Substitutions in a minibinder against a bacterial DUF86 domain-containing protein

The target is a DUF86 domain-containing protein from bacteria.

Target sequence: MTDRDDRIYLEHILECTALIQDYTRNGKAEFMASSIVRDAVLRRLQTMAESTQRLSEELKAKAPEVDWRALAGFRNVLVHDYLGGIDLERVWDAVEFYLPGLETAARDLMEGK

Starting minibinder sequence: MSEEELRRLIREIVRRFSERLEELYELSKGSSEEARRKAKEVKRELYRLQKEFSETATNSRLDVDEKAKSLRKIALALRRIERKVRRIKQ

Computed backbone of the complex, before any changes:
Amino acid sequence: MTDRDDRIYLEHILECTALIQDYTRNGKAEFMASSIVRDAVLRRLQTMAESTQRLSEELKAKAPEVDWRALAGFRNVLVHDYLGGIDLERVWDAVEFYLPGLETAARDLMEGK
Amino acid sequence: MSEEELRRLIREIVRRFSERLEELYELSKGSSEEARRKAKEVKRELYRLQKEFSETATNSRLDVDEKAKSLRKIALALRRIERKVRRIKQ
């Protein structure tokens, strides 16, 4: 049984979503203009995406509202296109589109809902 | 409606959101300035609908039938977005 491992990864996901929300609190324009903000967001997205891939399939099945496949593929986009190949519009879309649902689902899964 | 049927509805909506977002991303990088502008507008509409979807899907105060009713309304709104995307592609 990997329930303890899942809890560790869920906690990491929640930490990452909270940090990314804080880093992006001033919006898209600041994100596009600030290399410091971008680097911080990218780092957290990379490690968060790895944690989502480490979650058990049984746990993921409990949160069908999360597009787990898109999150896994996003990790590959971040790694593959690093240094001059990263599409910042796509990174921002991931932040706006996927993170709120992931945060809510991760919290619910931690609480056993 | 059963919980299994609700989960299938949720997964279908998630798939449609993801497909439309990818299409809008592609359109926003195309050559036509008007198509890019329209794609950005529709993408914003999709984001607002996605937030409503996430809130509904994770709302523990709603039973299965209440979630299904709300999700069907979201699916109808998503169909309208899908038509807008097709018109941009034409």

All structures and effects on binding described here come from a structure prediction model, and none has been measured in a laboratory.

In round 1, the model suggests that S18R, in the binder's first helix, leaves predicted affinity for the target higher than before. The serine forms a hydrogen bond with target D67. The arginine makes a salt bridge with that aspartate and rests against both it and target A70. It also comes near the positive charge of target R69, but the charge pairing and added packing appear to outweigh any repulsion. S18R enters the working design.

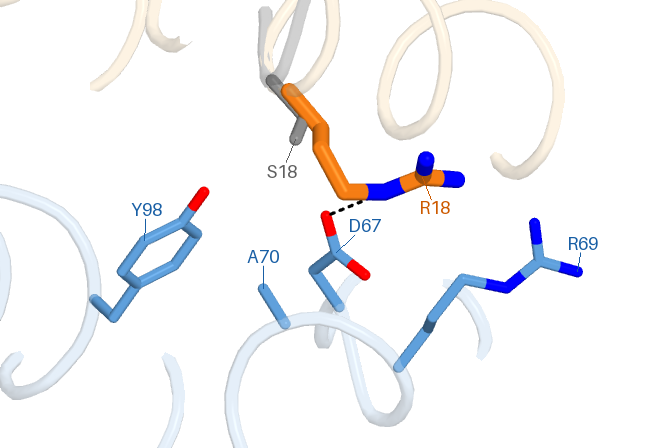
S18R beside target D67, R69, A70 and Y98, with the old side chain in gray, the new one in orange and target residues in blue. The close-ups each come from a single predicted structure, whose polar contacts are dashed; a bond that most other predictions lack is treated as absent in the text.

If we introduce F53D into the second helix in round 2, what we see is much looser predicted binding. The phenylalanine lies against E65 in a target loop, whereas the aspartate has no lasting contact with the target. Losing the ring probably matters, and placing a negative charge near a glutamate may add to the cost.

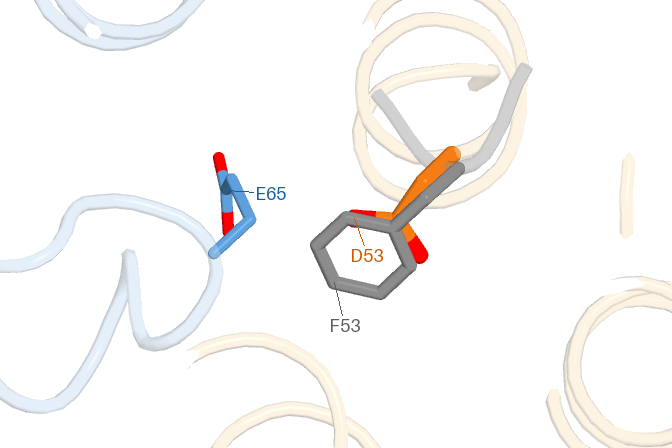
F53D shown with target E65.

Evaluating I10Y and F53Y together in round 3, one in each helix, suggests poorer predicted binding. Binder Y10 sits against target P64 and E65, as the isoleucine does. Binder Y53 exchanges packing against E65 for a hydrogen bond to its backbone. Although binder R18 now meets target R69, binder V14 and T58 come away from E65, and binder L21 from target Y98. The extra bulk may disturb the fit around the loop, but neither tyrosine can be singled out.

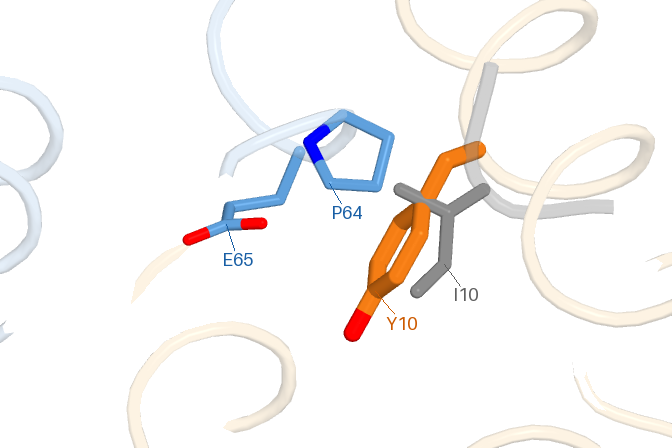
I10Y next to target P64 and E65.

Round 4 makes K43Q in the second helix, and the model puts affinity lower than that of the working design. The lysine lies along target D93 and forms a salt bridge with it, while the neutral, shorter glutamine only grazes it. This points to a useful charge pair at that site.

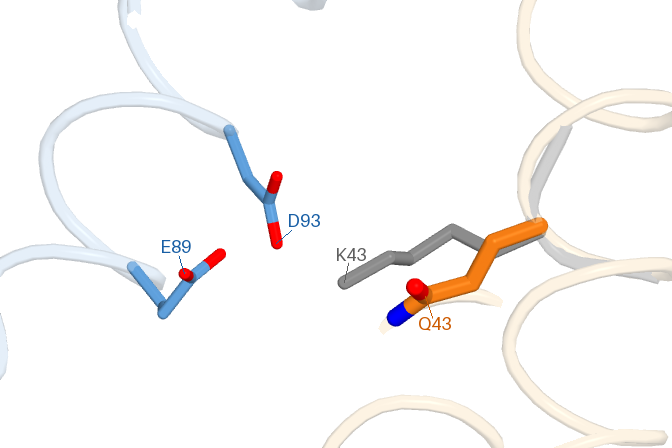
K43Q with target E89 and D93.

With I10L and V14H introduced into the first helix in round 5, we can expect much looser binding. Binder L10 still meets target P64 and H14 still meets target D67, but both positions lose target E65, as does binder F53. Packing also disappears between binder L21 and target Y98 and between binder K43 and target D93, while binder R18 gains target R69. The original beta-branched side chains may fit this loop more closely, though their separate contributions are unknown.

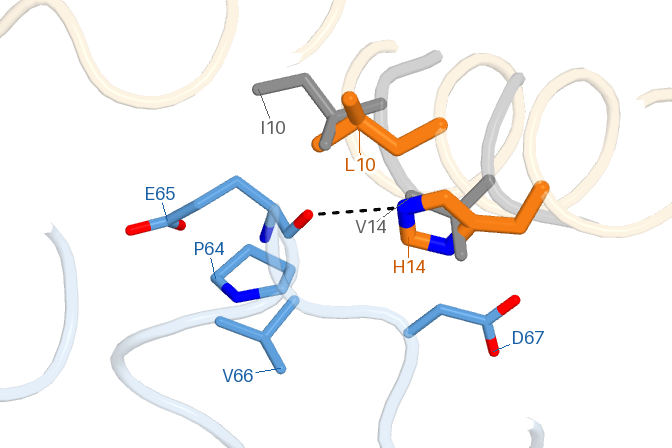
V14H and I10L along target P64, E65, V66 and D67.

Assessing R18N with L46A in round 6 suggests far poorer predicted binding, and the binder adopts a different pose. Binder position 18 gives up its salt bridge with target D67, and the asparagine forms hydrogen bonds with target R75 and N76 instead. In the second helix, shortening L46 to alanine removes its contact with target F97. Losing a hold on each helix could explain the move.

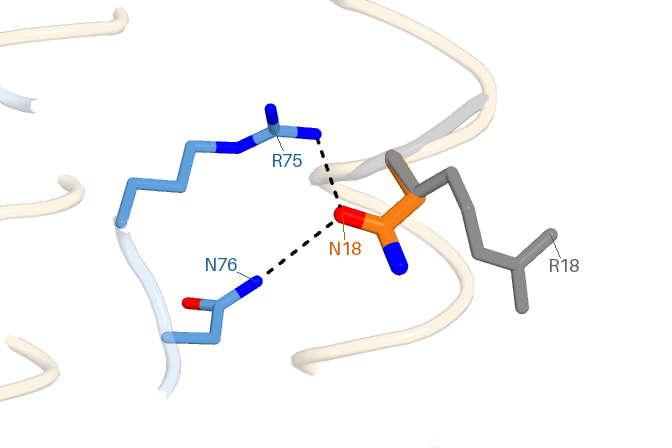
R18N with target R75 and N76, the old binder superimposed on the new pose.

In round 7, the model suggests that R18N alone leaves predicted affinity far lower than before. No reliable pose emerges, so the asparagine's contacts cannot be described. This substitution is enough for a large setback without L46A, whose own effect remains unknown. The lost salt bridge with target D67 is probably only part of the reason, since the starting serine also lacks it and still has a defined interface.

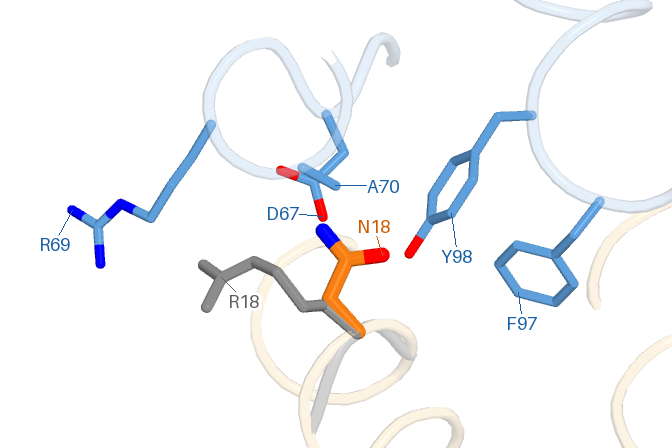
R18N near target D67, R69, A70, F97 and Y98, the variant superimposed on the earlier design's pose.

If we make V14I and K29T in the first helix in round 8, the prediction is much looser binding. The isoleucine keeps the valine's contacts with target E65 and D67. The threonine loses the lysine's salt bridge with target D87, while binder K43 picks up one with target E89. The missing charge pair or crowding by the extra methyl group could be responsible, but the contacts do not clearly account for so large a drop.

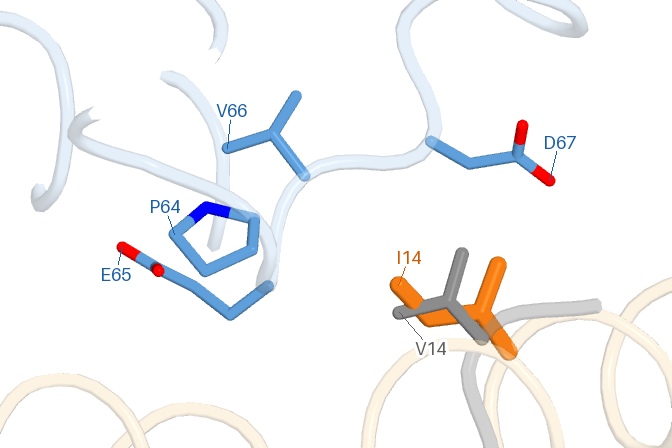
V14I beside target P64, E65, V66 and D67.

Round 9 evaluates Q50Y and T58Y in the second helix and points to far poorer predicted binding. Binder Y50 stays against target F97, adding a hydrogen bond to its backbone and contact with target E96. Binder Y58 leaves target E65, keeps T104 and reaches P100 and G101. The pose shifts, giving binder R11 and R18 new contacts but separating binder I10 from target P64 and binder V14 from target E65 and D67. The two large rings seem to find room at the expense of the first helix's fit.

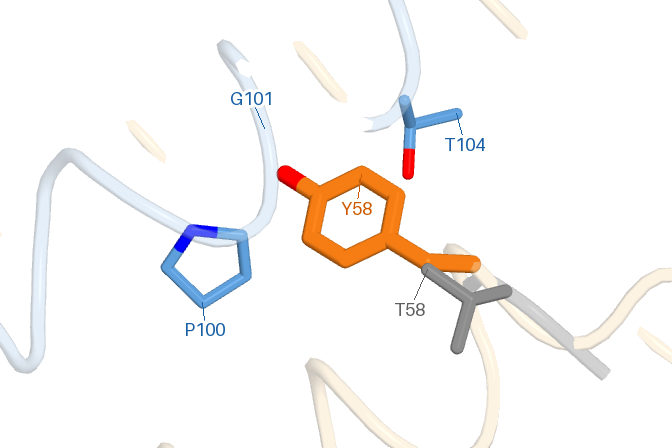
T58Y with target P100, G101 and T104, the old binder superimposed on the new pose.

For K43R in round 10, the model leaves affinity about where it was. The arginine keeps the salt bridge with target D93, adds another with E96 and touches F97, but binder Y47 loses its hydrogen bond to target D93. Taken with K43Q, this suggests that positive charge matters at position 43 and that either long basic side chain can supply it. The working design keeps the lysine.

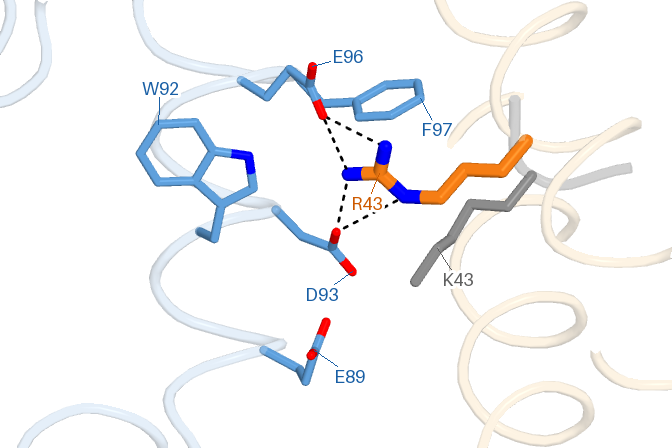
K43R among target E89, W92, D93, E96 and F97.

When we introduce E22D in the first helix and Q50K in the second in round 11, we see tighter predicted binding. Binder E22 only brushes target R90 in the working design, whereas the shorter aspartate forms a salt bridge with it. Binder K50 lies against target F97 as the glutamine does, and also donates a hydrogen bond to its backbone. Packing against target D93 passes from binder K43 to L21. Either new polar contact could underlie the gain, and both substitutions are carried forward.

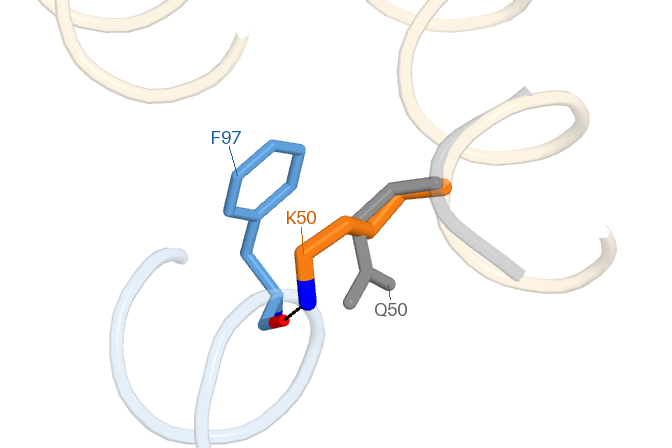
Q50K next to target F97.

Assessing Y47F in the second helix in round 12 suggests better predicted binding. Removing the hydroxyl ends a hydrogen bond with target D93, but the ring now rests against that residue as well as target E96 and F97. Binder K43 regains its packing against D93 as L21 loses it. The site appears to benefit more from a well-seated ring than from the hydrogen bond. Y47F joins S18R, E22D and Q50K in the working design.

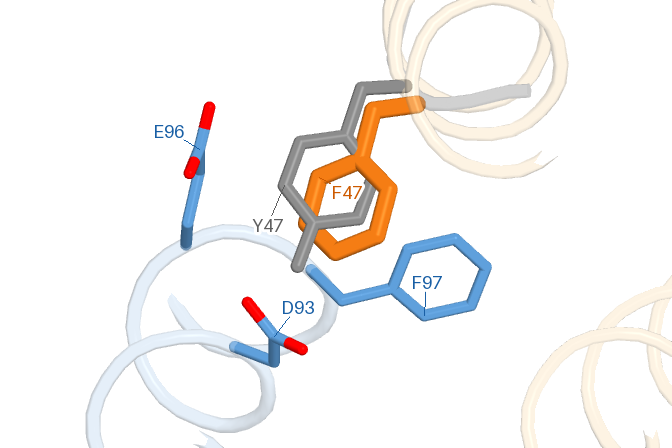
Y47F with target D93, E96 and F97.

In round 13, the model suggests that V14Y leaves predicted affinity far lower. The valine sits against target E65 and D67, while the tyrosine leaves E65 and extends to target F97 and Y98. Binder R18 stops packing against D67 and moves away from target R69 toward F97, and binder L21 loses Y98. A large ring here seems to displace its neighbors from useful positions.

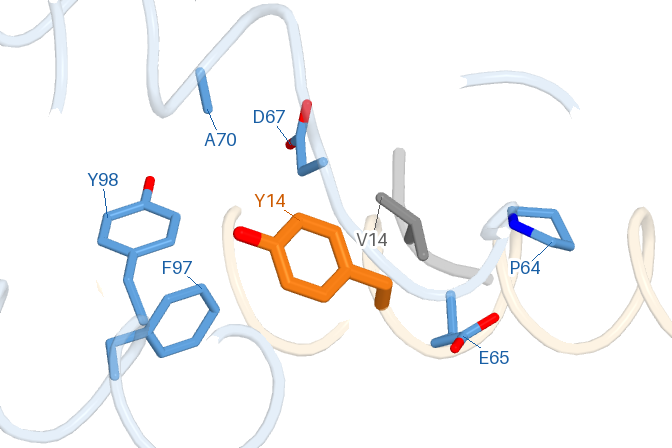
V14Y amid target P64, E65, D67, A70, F97 and Y98.

If we put R7M in the first helix and L46F in the second in round 14, we can expect much looser binding. Binder M7 still meets target P64, and binder F46 still meets target F97. The substitutions remove a charge and add bulk, respectively, but the unchanged contacts leave the result unexplained.

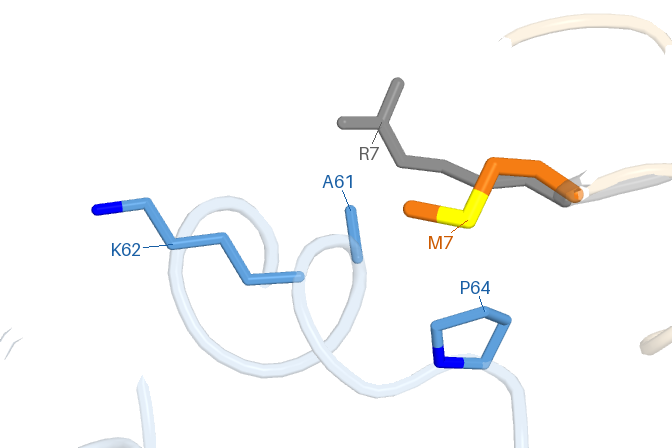
R7M near target A61, K62 and P64.

Evaluating R18F and L21M in the first helix in round 15 indicates far poorer predicted binding. The phenylalanine lies against target D67, R69 and A70 but cannot form the arginine's salt bridge. The methionine keeps target F97 and trades Y98 for D93, and binder K29 pairs with target D87 again. Loss of the charge at position 18 is a plausible cause, although L21M may contribute.

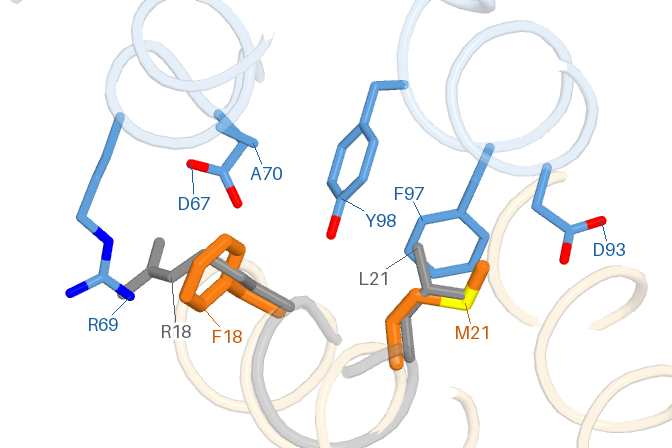
R18F and L21M with target D67, R69, A70, D93, F97 and Y98.

Round 16 combines R11N in the first helix with K50L, and the modelled affinity falls far below that of the working design. Binder N11 hardly reaches target P64, which the arginine lies against. Binder L50 moves to target Y98, giving up both the packing and the backbone hydrogen bond at target F97. Binder F17 and L21 also lose F97, and binder Y25 switches its hydrogen bond from target D87 to D93. Reduced packing around F97 may explain much of the drop, but the two substitutions cannot be separated.

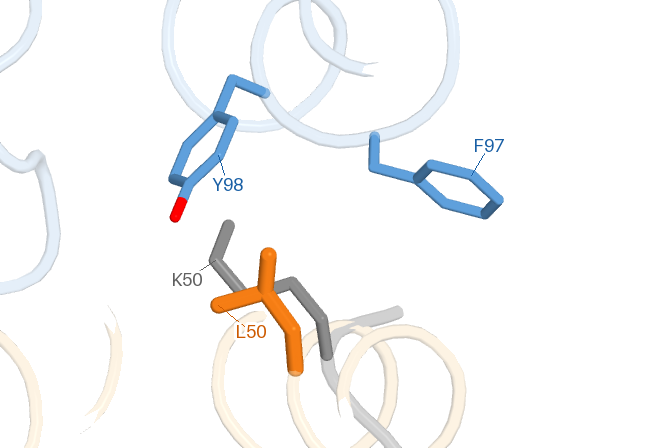
K50L beside target F97 and Y98.

With R18W and T58Q introduced in round 17, what we see is much looser predicted binding. The tryptophan touches only target A70, so the salt bridge with target D67 is gone. Binder Q58 retains the threonine's contacts with target E65 and T104 and adds hydrogen bonds to E65 and the backbone of G101. The result is consistent with the other replacements of binder R18, though it leaves the effect of T58Q alone open.

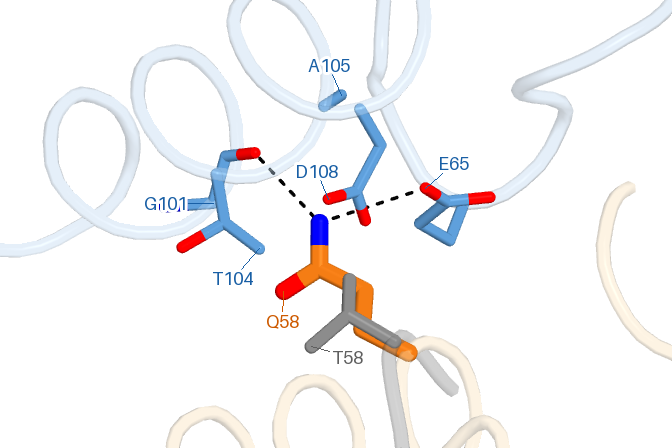
T58Q among target E65, G101, T104, A105 and D108.

Assessing K43H with L46E in round 18 suggests far poorer predicted binding. The model cannot place this variant with confidence, so only the old contacts offer clues. Histidine is mostly uncharged at neutral pH and is unlikely to replace the lysine's salt bridge with target D93. Glutamate would put a charge where the leucine meets the nonpolar ring of target F97. Either change could unseat the second helix.

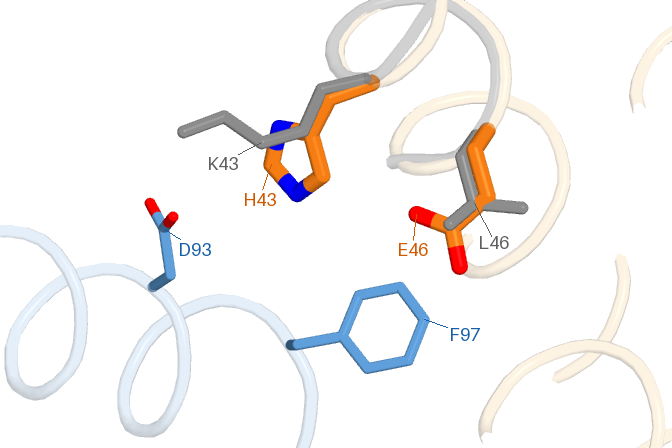
K43H and L46E with target D93 and F97, the variant superimposed on the earlier design's pose.

In round 19, the model suggests that F53K leaves predicted affinity far lower than before. The lysine forms a hydrogen bond to the backbone of target E65 but loses the ring's packing against that residue. Since both a negative and a positive replacement fare badly, the phenylalanine's shape and nonpolar surface are probably what count.

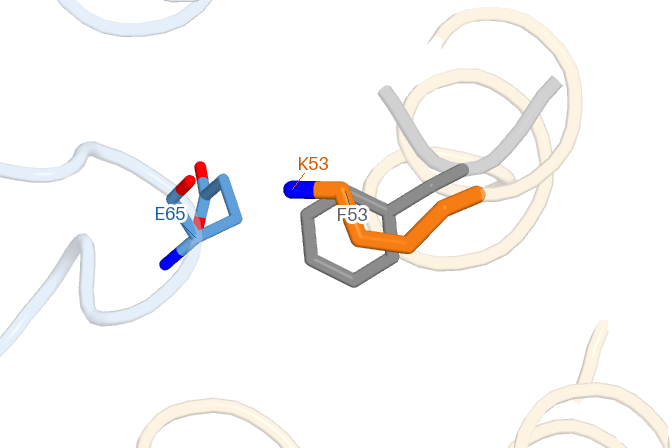
F53K shown with target E65.

The best design overall is the working design from round 12, carrying S18R, E22D, Y47F and Q50K. It is predicted to bind far better than the starting design, and its interface is modelled with confidence.

Final sequence: MSEEELRRLIREIVRRFRERLDELYELSKGSSEEARRKAKEVKRELFRLKKEFSETATNSRLDVDEKAKSLRKIALALRRIERKVRRIKQ

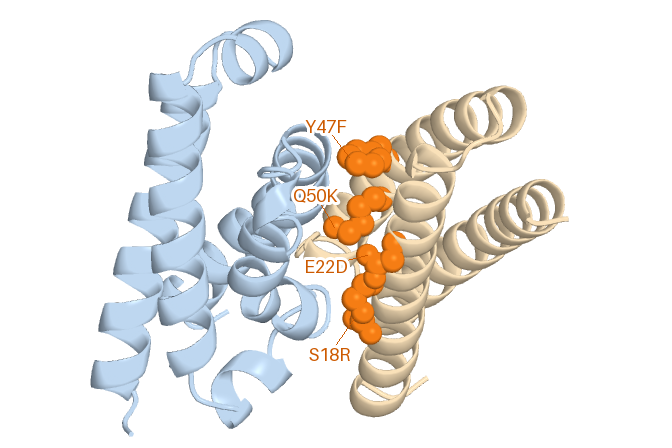
The whole final complex, with the target in pale blue, the binder in pale orange and the side chains that differ from the start as orange spheres.

Against this target, the predictions favor close packing in two areas, supported by complementary charges. Binder F17, L21, L46, F47 and K50 gather around target F97. Phenylalanine is preferred to tyrosine at position 47, and lysine at 50 supplies both packing and a backbone hydrogen bond. Binder R7, I10, R11, V14, F53, A57 and T58 cover the target loop from P64 to D67, where a compact valine at 14 and a phenylalanine at 53 fare best among the side chains tried. The favored charges are arginine at binder position 18 for target D67 and lysine or arginine at 43 for target D93. Aspartate at 22 pairs with target R90, though its benefit is seen only together with Q50K.

The predictions argue against removing the positive charge at binder position 18 or 43, putting a charge at 53, or placing a large ring at 14. Replacements at 10, 46 and 58 also accompany losses, but only in paired substitutions, so that evidence is weaker. New hydrogen bonds or wider contact generally bring no predicted gain when they come at the cost of existing packing around target E65 and F97.